Reading a minibinder's interface with a MarR family regulator

The surface this binder covers is a patch of short strands and loops flanked by helices, where charged side chains lie among small hydrophobic ones. It belongs to a MarR family transcriptional regulator from Hyphomicrobiales.

Target sequence: MPRHLDPDTFGFIIGDLSRLMRAEMERRIAQAGLSVTPAEGRTLANIARIGCVRQNVLAERMGLEAMTLSTYLDRLEARGLVSRKPDPADRRAKLVDLTPAADAVLDHVRRISEQLRADLSRGMPQARWGQLLEELKQIRADLAAMRSQAGDRPA

The starting design is a 66-residue helical minibinder: MSEELIKILREILRLLRAGRLTAEEFRKARELVSRAYRRVIETGEPNAPEIVALADAVQDELAKFE

A model of the two together, with the target as the first chain:
Amino acid sequence: MPRHLDPDTFGFIIGDLSRLMRAEMERRIAQAGLSVTPAEGRTLANIARIGCVRQNVLAERMGLEAMTLSTYLDRLEARGLVSRKPDPADRRAKLVDLTPAADAVLDHVRRISEQLRADLSRGMPQARWGQLLEELKQIRADLAAMRSQAGDRPA
Amino acid sequence: MSEELIKILREILRLLRAGRLTAEEFRKARELVSRAYRRVIETGEPNAPEIVALADAVQDELAKFE
Repeated sequence: MPRHLDPDTFGFIIGDLSRLMRAEMERRIAQAGLSVTPAEGRTLANIARIGCVRQNVLAERMGLEAMTLSTYLDRLEARGLVSRKPDPADRRAKLVDLTPAADAVLDHVRRISEQLRADLSRGMPQARWGQLLEELKQIRADLAAMRSQAGDRPA
Repeated sequence: MSEELIKILREILRLLRAGRLTAEEFRKARELVSRAYRRVIETGEPNAPEIVALADAVQDELAKFE
């Protein structure tokens, strides 16, 4: 039974943009001939953004199942691009960090990301693109604040 | 050395919970968390459980703004 639902609500647009941007970045990373897969490149980029981080936190941040991230990290570690060390206070927990060898891969990923951004903004003035980004940052901050206040019941 | 790191982590956590950090201060807080984890891994700190707990807490607060 079909039901009317606006296909272009803010929530639907944000979800669609997230999926489409990920898919296009993965396509471009694959075409660039980097030494890592698109998923591995995304993993490196997230570690670079966050810094040294618990493996379970990284999985949650990336929206990945724990086993999926573990597979990517196994491959990246075998190639010397990341390091994982057990937490001395809790050996079940692993801390993930980049090695210096990751820098060249990350520089290439950054260039691809900037090329995509440039392609997306080609149809509008740069000042308008800048305004859009600032509004999106404000929405992210407001939503984060709402979640912190509403979601702190156990805290 | 450990005591200095603990003091700094506590101060950053207090400021994050008060909600009064600039963008630069958020970046410095991320770097501090990374430094704290790396130090625990590399040096086998006697205060490792407290350092990790504080770094975890700071990371949790930072994640609310990202």

Every structure and binding effect here is a computed prediction, and none has been measured. Each candidate adds substitutions to the incumbent, the best design so far, and is compared with it.

The first candidate makes V52Y and Q59T in the binder's third helix. V52 rests against target D87, while Q59 grazes target I50, C52 and V53. Would you expect the pair to favour or disfavour binding?

Result: It disfavours predicted binding. No reliable pose emerges, so the new contacts are unknown, but tyrosine may be too large beside the target's D87 loop.

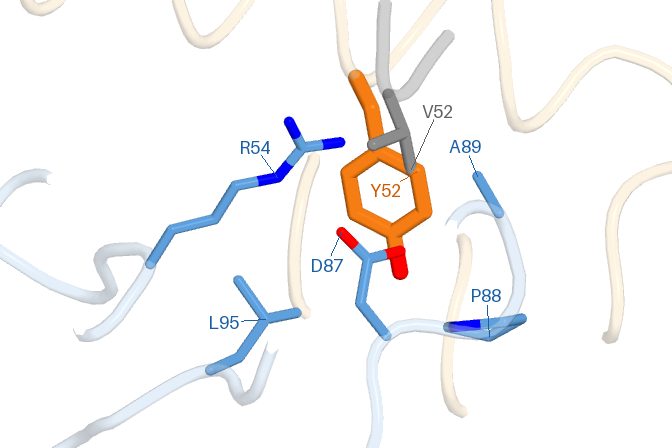
V52Y beside target D87, P88 and A89, with the old side chain gray, the new one orange and target residues blue. Here and below, any dashes link polar atoms that lie close in one sampled model; the text goes by what most predictions agree on, which may be fewer bonds.

Binder A48 brushes target A89, and E66, at the binder's tip, forms a salt bridge with target R61. Gain, loss or no change from A48K with E66F?

Result: A large predicted loss, with no dependable pose. Phenylalanine cannot pair with arginine's charge, though the lysine may also contribute.

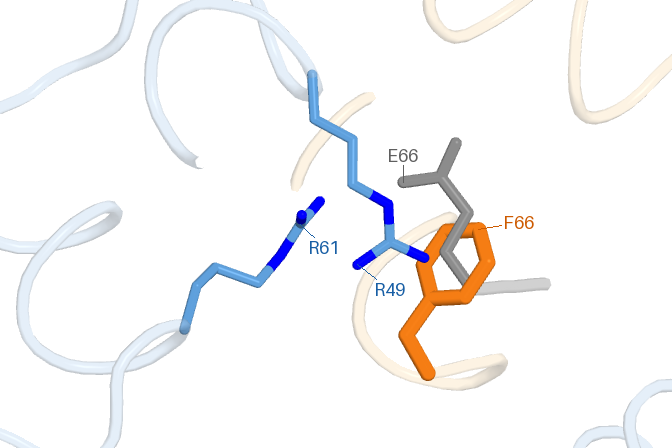
E66F with target R49 and R61.

P49M replaces a binder proline lying against target A89, and E66Y replaces the glutamate paired with target R61. Is this candidate predicted to bind worse than the incumbent?

Result: Yes, it is worse, and cannot be placed with confidence. Both aromatics tried at 66 remove the charge, which suggests the salt bridge matters.

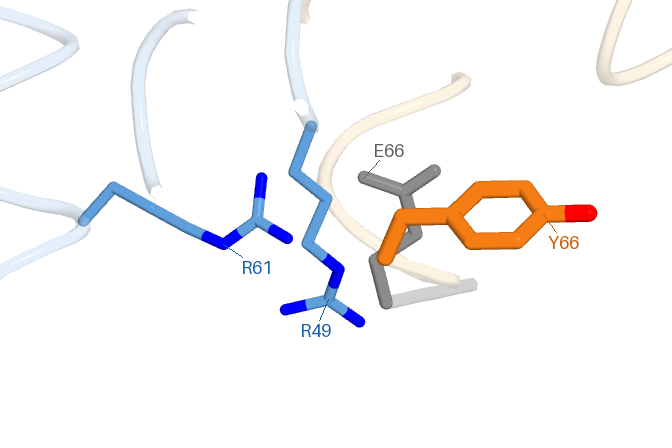
E66Y near target R49 and R61, with the candidate overlaid on the incumbent's pose.

Binder D56 makes a salt bridge with target R54, and F65 lightly touches target R140 and A144. Does D56E with F65Y favour binding or disfavour it?

Result: Disfavours it in the prediction, leaving the pose uncertain. Glutamate keeps the charge, so its extra length may be the difficulty.

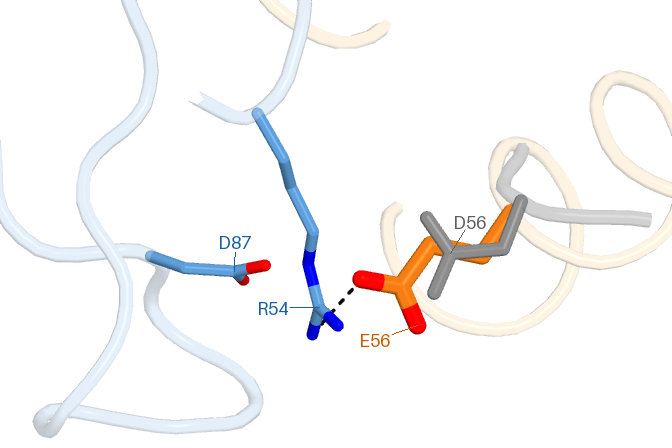
D56E with target R54 and D87.

V52A trims the binder valine against target D87, and D56N neutralises the aspartate paired with target R54. Should they go into an affinity-maturation round?

Result: Yes; they seem to boost predicted binding greatly, and this candidate becomes the incumbent. The pose shifts. A52 settles against target P88, and N56 hydrogen-bonds to both R54 and D87 of the target. Binder Y37 gains a hydrogen bond to R54, while A48 meets target P88 and Q59 meets target V53. Alanine plausibly makes room, and an amide can link a positive and a negative neighbour where aspartate would repel one. Their separate contributions are unknown.

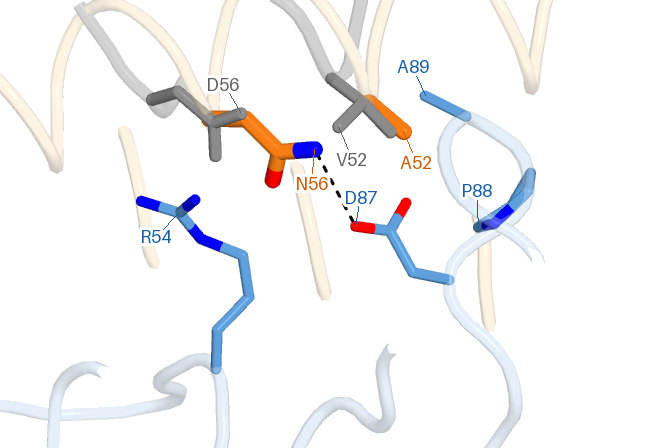
D56N and V52A among target R54, D87, P88 and A89.

Binder A48 now sits against target P88, and D60 forms a salt bridge with target R54. Before A48L and D60A go on the order sheet, are they expected to hurt binding?

Result: Yes, predicted binding suffers badly. L48 still meets P88, but A60 has no lasting contact, and binder Y37 and N56 lose their hydrogen bonds to R54. Some added packing along the second helix does not compensate. D60 may hold the arginine in position for its other partners.

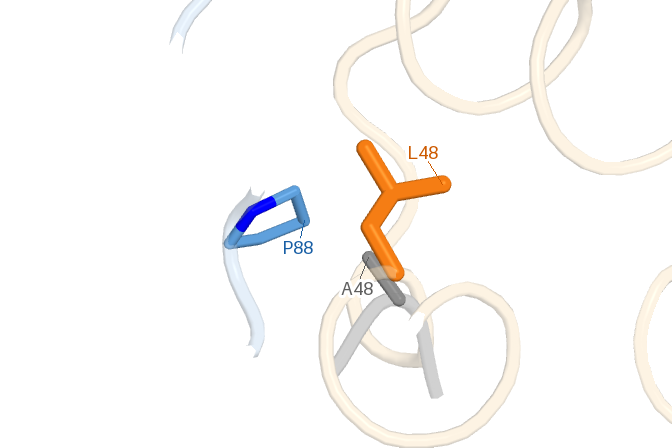
A48L beside target P88.

S34L replaces a second-helix serine that hydrogen-bonds to the backbone of target C52, and A52F replaces the alanine against target P88. Would you say they favour or disfavour binding?

Result: They strongly disfavour predicted binding, and no trustworthy pose remains. Leucine has no hydroxyl for that bond, and phenylalanine, like tyrosine earlier, probably crowds the loop.

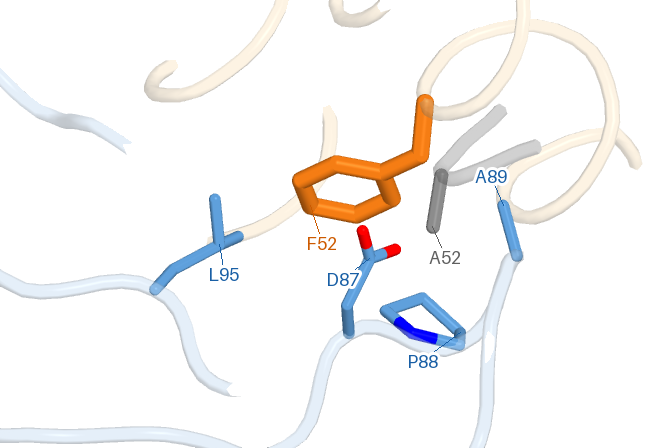
A52F with target D87, P88, A89 and L95.

Consider A48E and K64D, where binder A48 contacts target P88 and K64 only skims target R147 and D152. Gain, loss or no change?

Result: A large predicted loss. E48 hardly reaches P88, and D64 just brushes target A144, R147 and S148. Added negative charge may be unwelcome near the target's aspartates, but these faint contacts do not explain so large a drop.

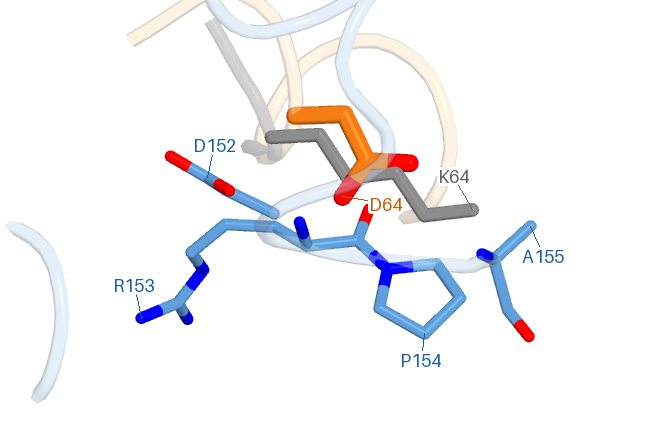
K64D near target D152, R153, P154 and A155.

Binder I41, in the second helix, lies on target K85 and L95, while A63, in the third, has no consistent partner. Is the I41M and A63V candidate predicted to bind worse than the incumbent?

Result: No, it is better, and it takes over. M41 keeps those neighbours and extends to target C52, S83, R84 and D97, while V63 grazes target V57 and E60. Binder Y37 and R38 add packing, although A48 and Q59 give some up and N56 loses a hydrogen bond to target R54. Flexible methionine probably fits the strand surface better than branched isoleucine, but valine may share the credit.

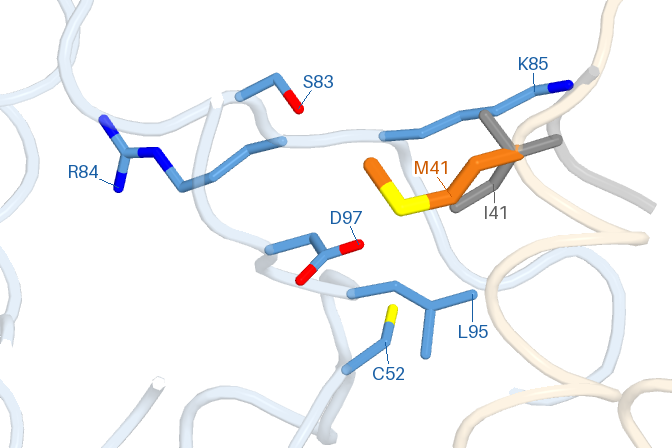
I41M with target C52, S83, R84, K85, L95 and D97.

Binder Y37 lies across target C52, V53, R54 and L95 and hydrogen-bonds to R54, while A48 now only brushes target P88. Does Y37I with A48T favour binding or disfavour it?

Result: Disfavours it sharply in the model, with no reliable placement. Isoleucine offers neither the broad ring nor the hydroxyl, a likely cause.

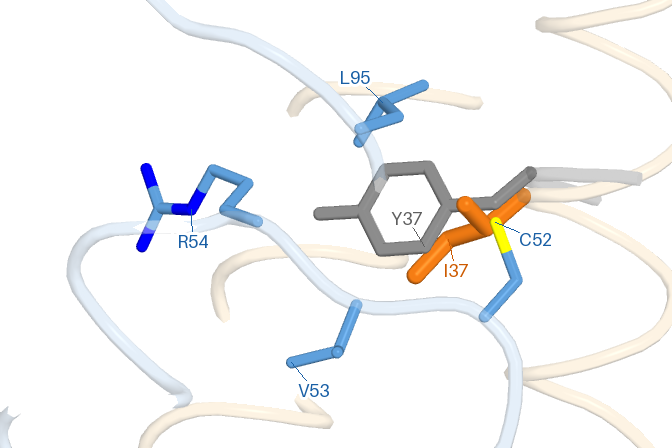
Y37I with target C52, V53, R54 and L95.

R20K alters a binder loop residue with no regular target contact. N56Q lengthens the amide that links target R54 and D87. Should they go into an affinity-maturation round?

Result: No; they seem to undermine predicted binding severely. K20 stays unengaged. Q56 bonds to R54 but loses D87 and the backbone hydrogen bond, and the bonds from binder Y37 and Q59 to R54 disappear. As with glutamate, the longer side chain appears to fit poorly here.

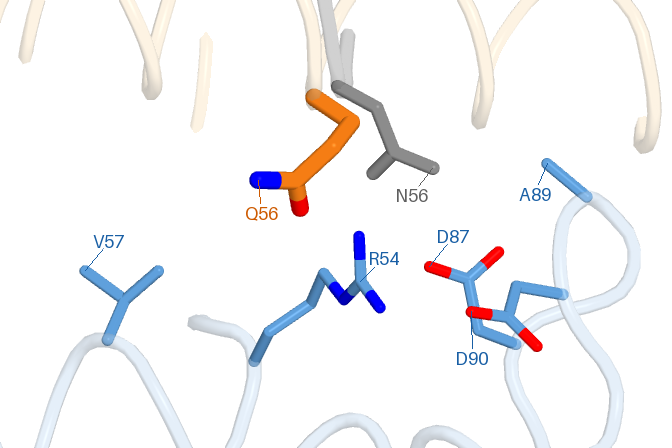
N56Q with target R54, V57, D87, A89 and D90.

R20I changes that same unengaged loop residue, and Y37R replaces the ring spanning target C52, V53, R54 and L95. Before they are ordered, would you expect them to hurt binding?

Result: Yes, predicted binding suffers heavily, and the pose is unresolved. Arginine would give up the ring's packing and bring positive charge beside target R54.

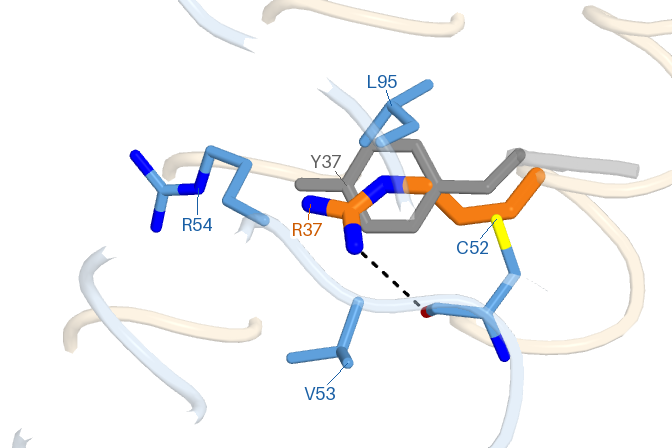
Y37R with target C52, V53, R54 and L95.

Binder P49 touches target P88, while Q59 lies against target R54 and V57 and hydrogen-bonds to R54. Would you expect P49K with Q59E to favour or disfavour binding?

Result: The pair favours predicted binding and is carried forward. K49 still meets P88, and E59 keeps its packing while forming a salt bridge with R54. Binder R30 comes to rest on target I50, though close to the like-charged target R61. The new charge pair is a plausible reason, but it is not tested apart from K49.

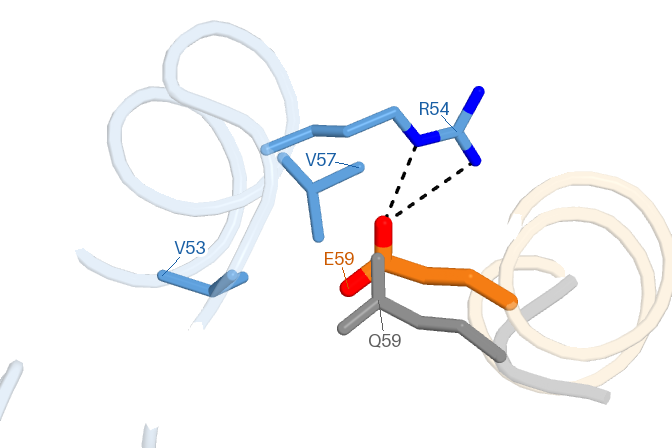
Q59E with target V53, R54 and V57.

Binder R38 packs against target C52 and pairs with target D97, and E59 pairs with target R54. Gain, loss or no change from R38I with E59V?

Result: A large predicted loss. I38 has no stable contact, V59 only grazes target I50, C52 and V53, and binder S34 loses its hold on target G51 and C52. Short hydrocarbon side chains probably lack both the reach and the charge these sites need.

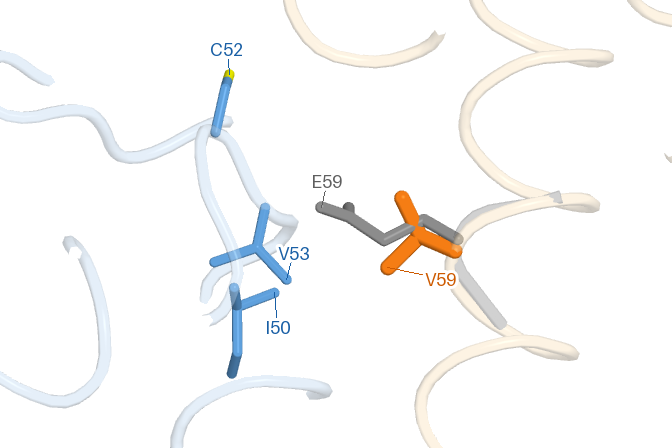
E59V near target I50, C52 and V53, with the incumbent overlaid on the candidate's pose.

In the binder's second helix, A23 rests on target A141 and R30 on target I50, near R61. Is the A23K and R30K candidate predicted to bind worse than the incumbent?

Result: Yes, it is worse. Neither lysine keeps a regular contact, and binder K64, F65 and E66 lose contacts with target R147, S148 and R61 respectively. Lysine may be too long at 23 or a poorer packing surface than arginine at 30.

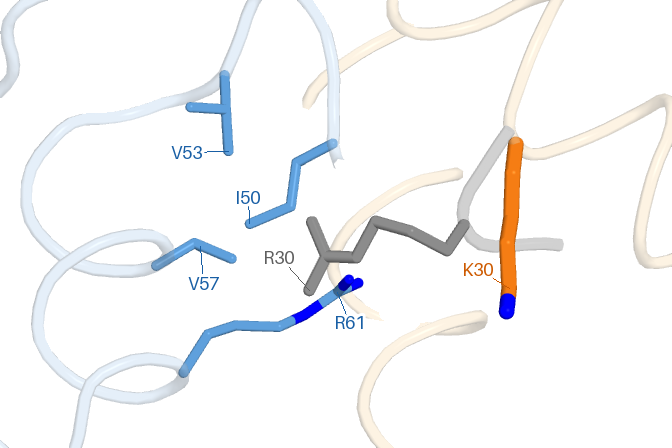
R30K with target I50, V53, V57 and R61.

Binder L16, in the first helix, has no persistent target contact, and F65 lies against target R147 and S148. Does L16N with F65Y favour binding or disfavour it?

Result: Neither, it seems; predicted binding is about the same, and the incumbent stays. N16 remains unengaged, while Y65 meets target A144 and S148 and hydrogen-bonds to S148. Binder R27 approaches the like-charged target R140, perhaps offsetting that bond. This tolerance of Y65 hints that D56E drove the earlier loss, though the surrounding design differs.

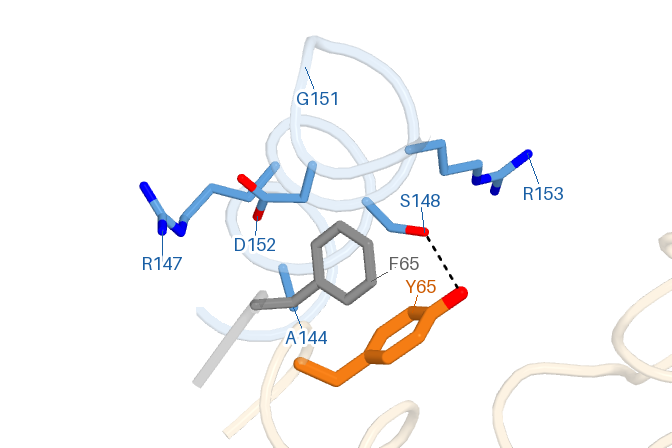
F65Y with target A144, R147, S148 and D152.

The best design overall carries I41M, P49K, V52A, D56N, Q59E and A63V. It is predicted to bind far better than the start, with a confidently modelled interface.

Final sequence: MSEELIKILREILRLLRAGRLTAEEFRKARELVSRAYRRVMETGEPNAKEIAALANAVEDELVKFE

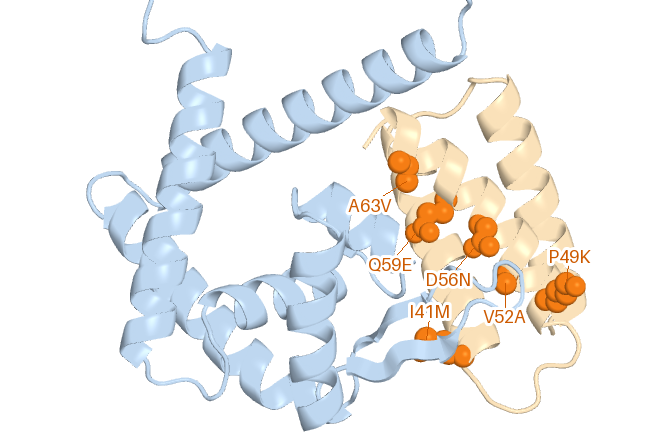
The whole final complex, with the target pale blue, the binder pale orange and side chains that differ from the start as orange spheres.

Because substitutions come in pairs, preferences at single positions are inferences. The predictions favour a binder that surrounds target R54 with tyrosine at 37, a short amide at 56 that also reaches target D87, and acidic side chains at 59 and 60. They favour alanine at 52 against target P88 and flexible methionine at 41 across the strands around target K85 and L95. At the edges, they favour keeping binder S34 for the backbone of target C52, R38 for target D97, E66 for target R61, and the packing of A23 and R30. Binder position 65 appears to accept phenylalanine or tyrosine.

The predictions argue against aromatic bulk at binder position 52, longer side chains at 56, losing the ring at 37, and trading the salt bridges at 38, 59, 60 or 66 for hydrophobic residues. Every candidate that enlarges A48 also fares worse, so the predictions lean towards keeping it small.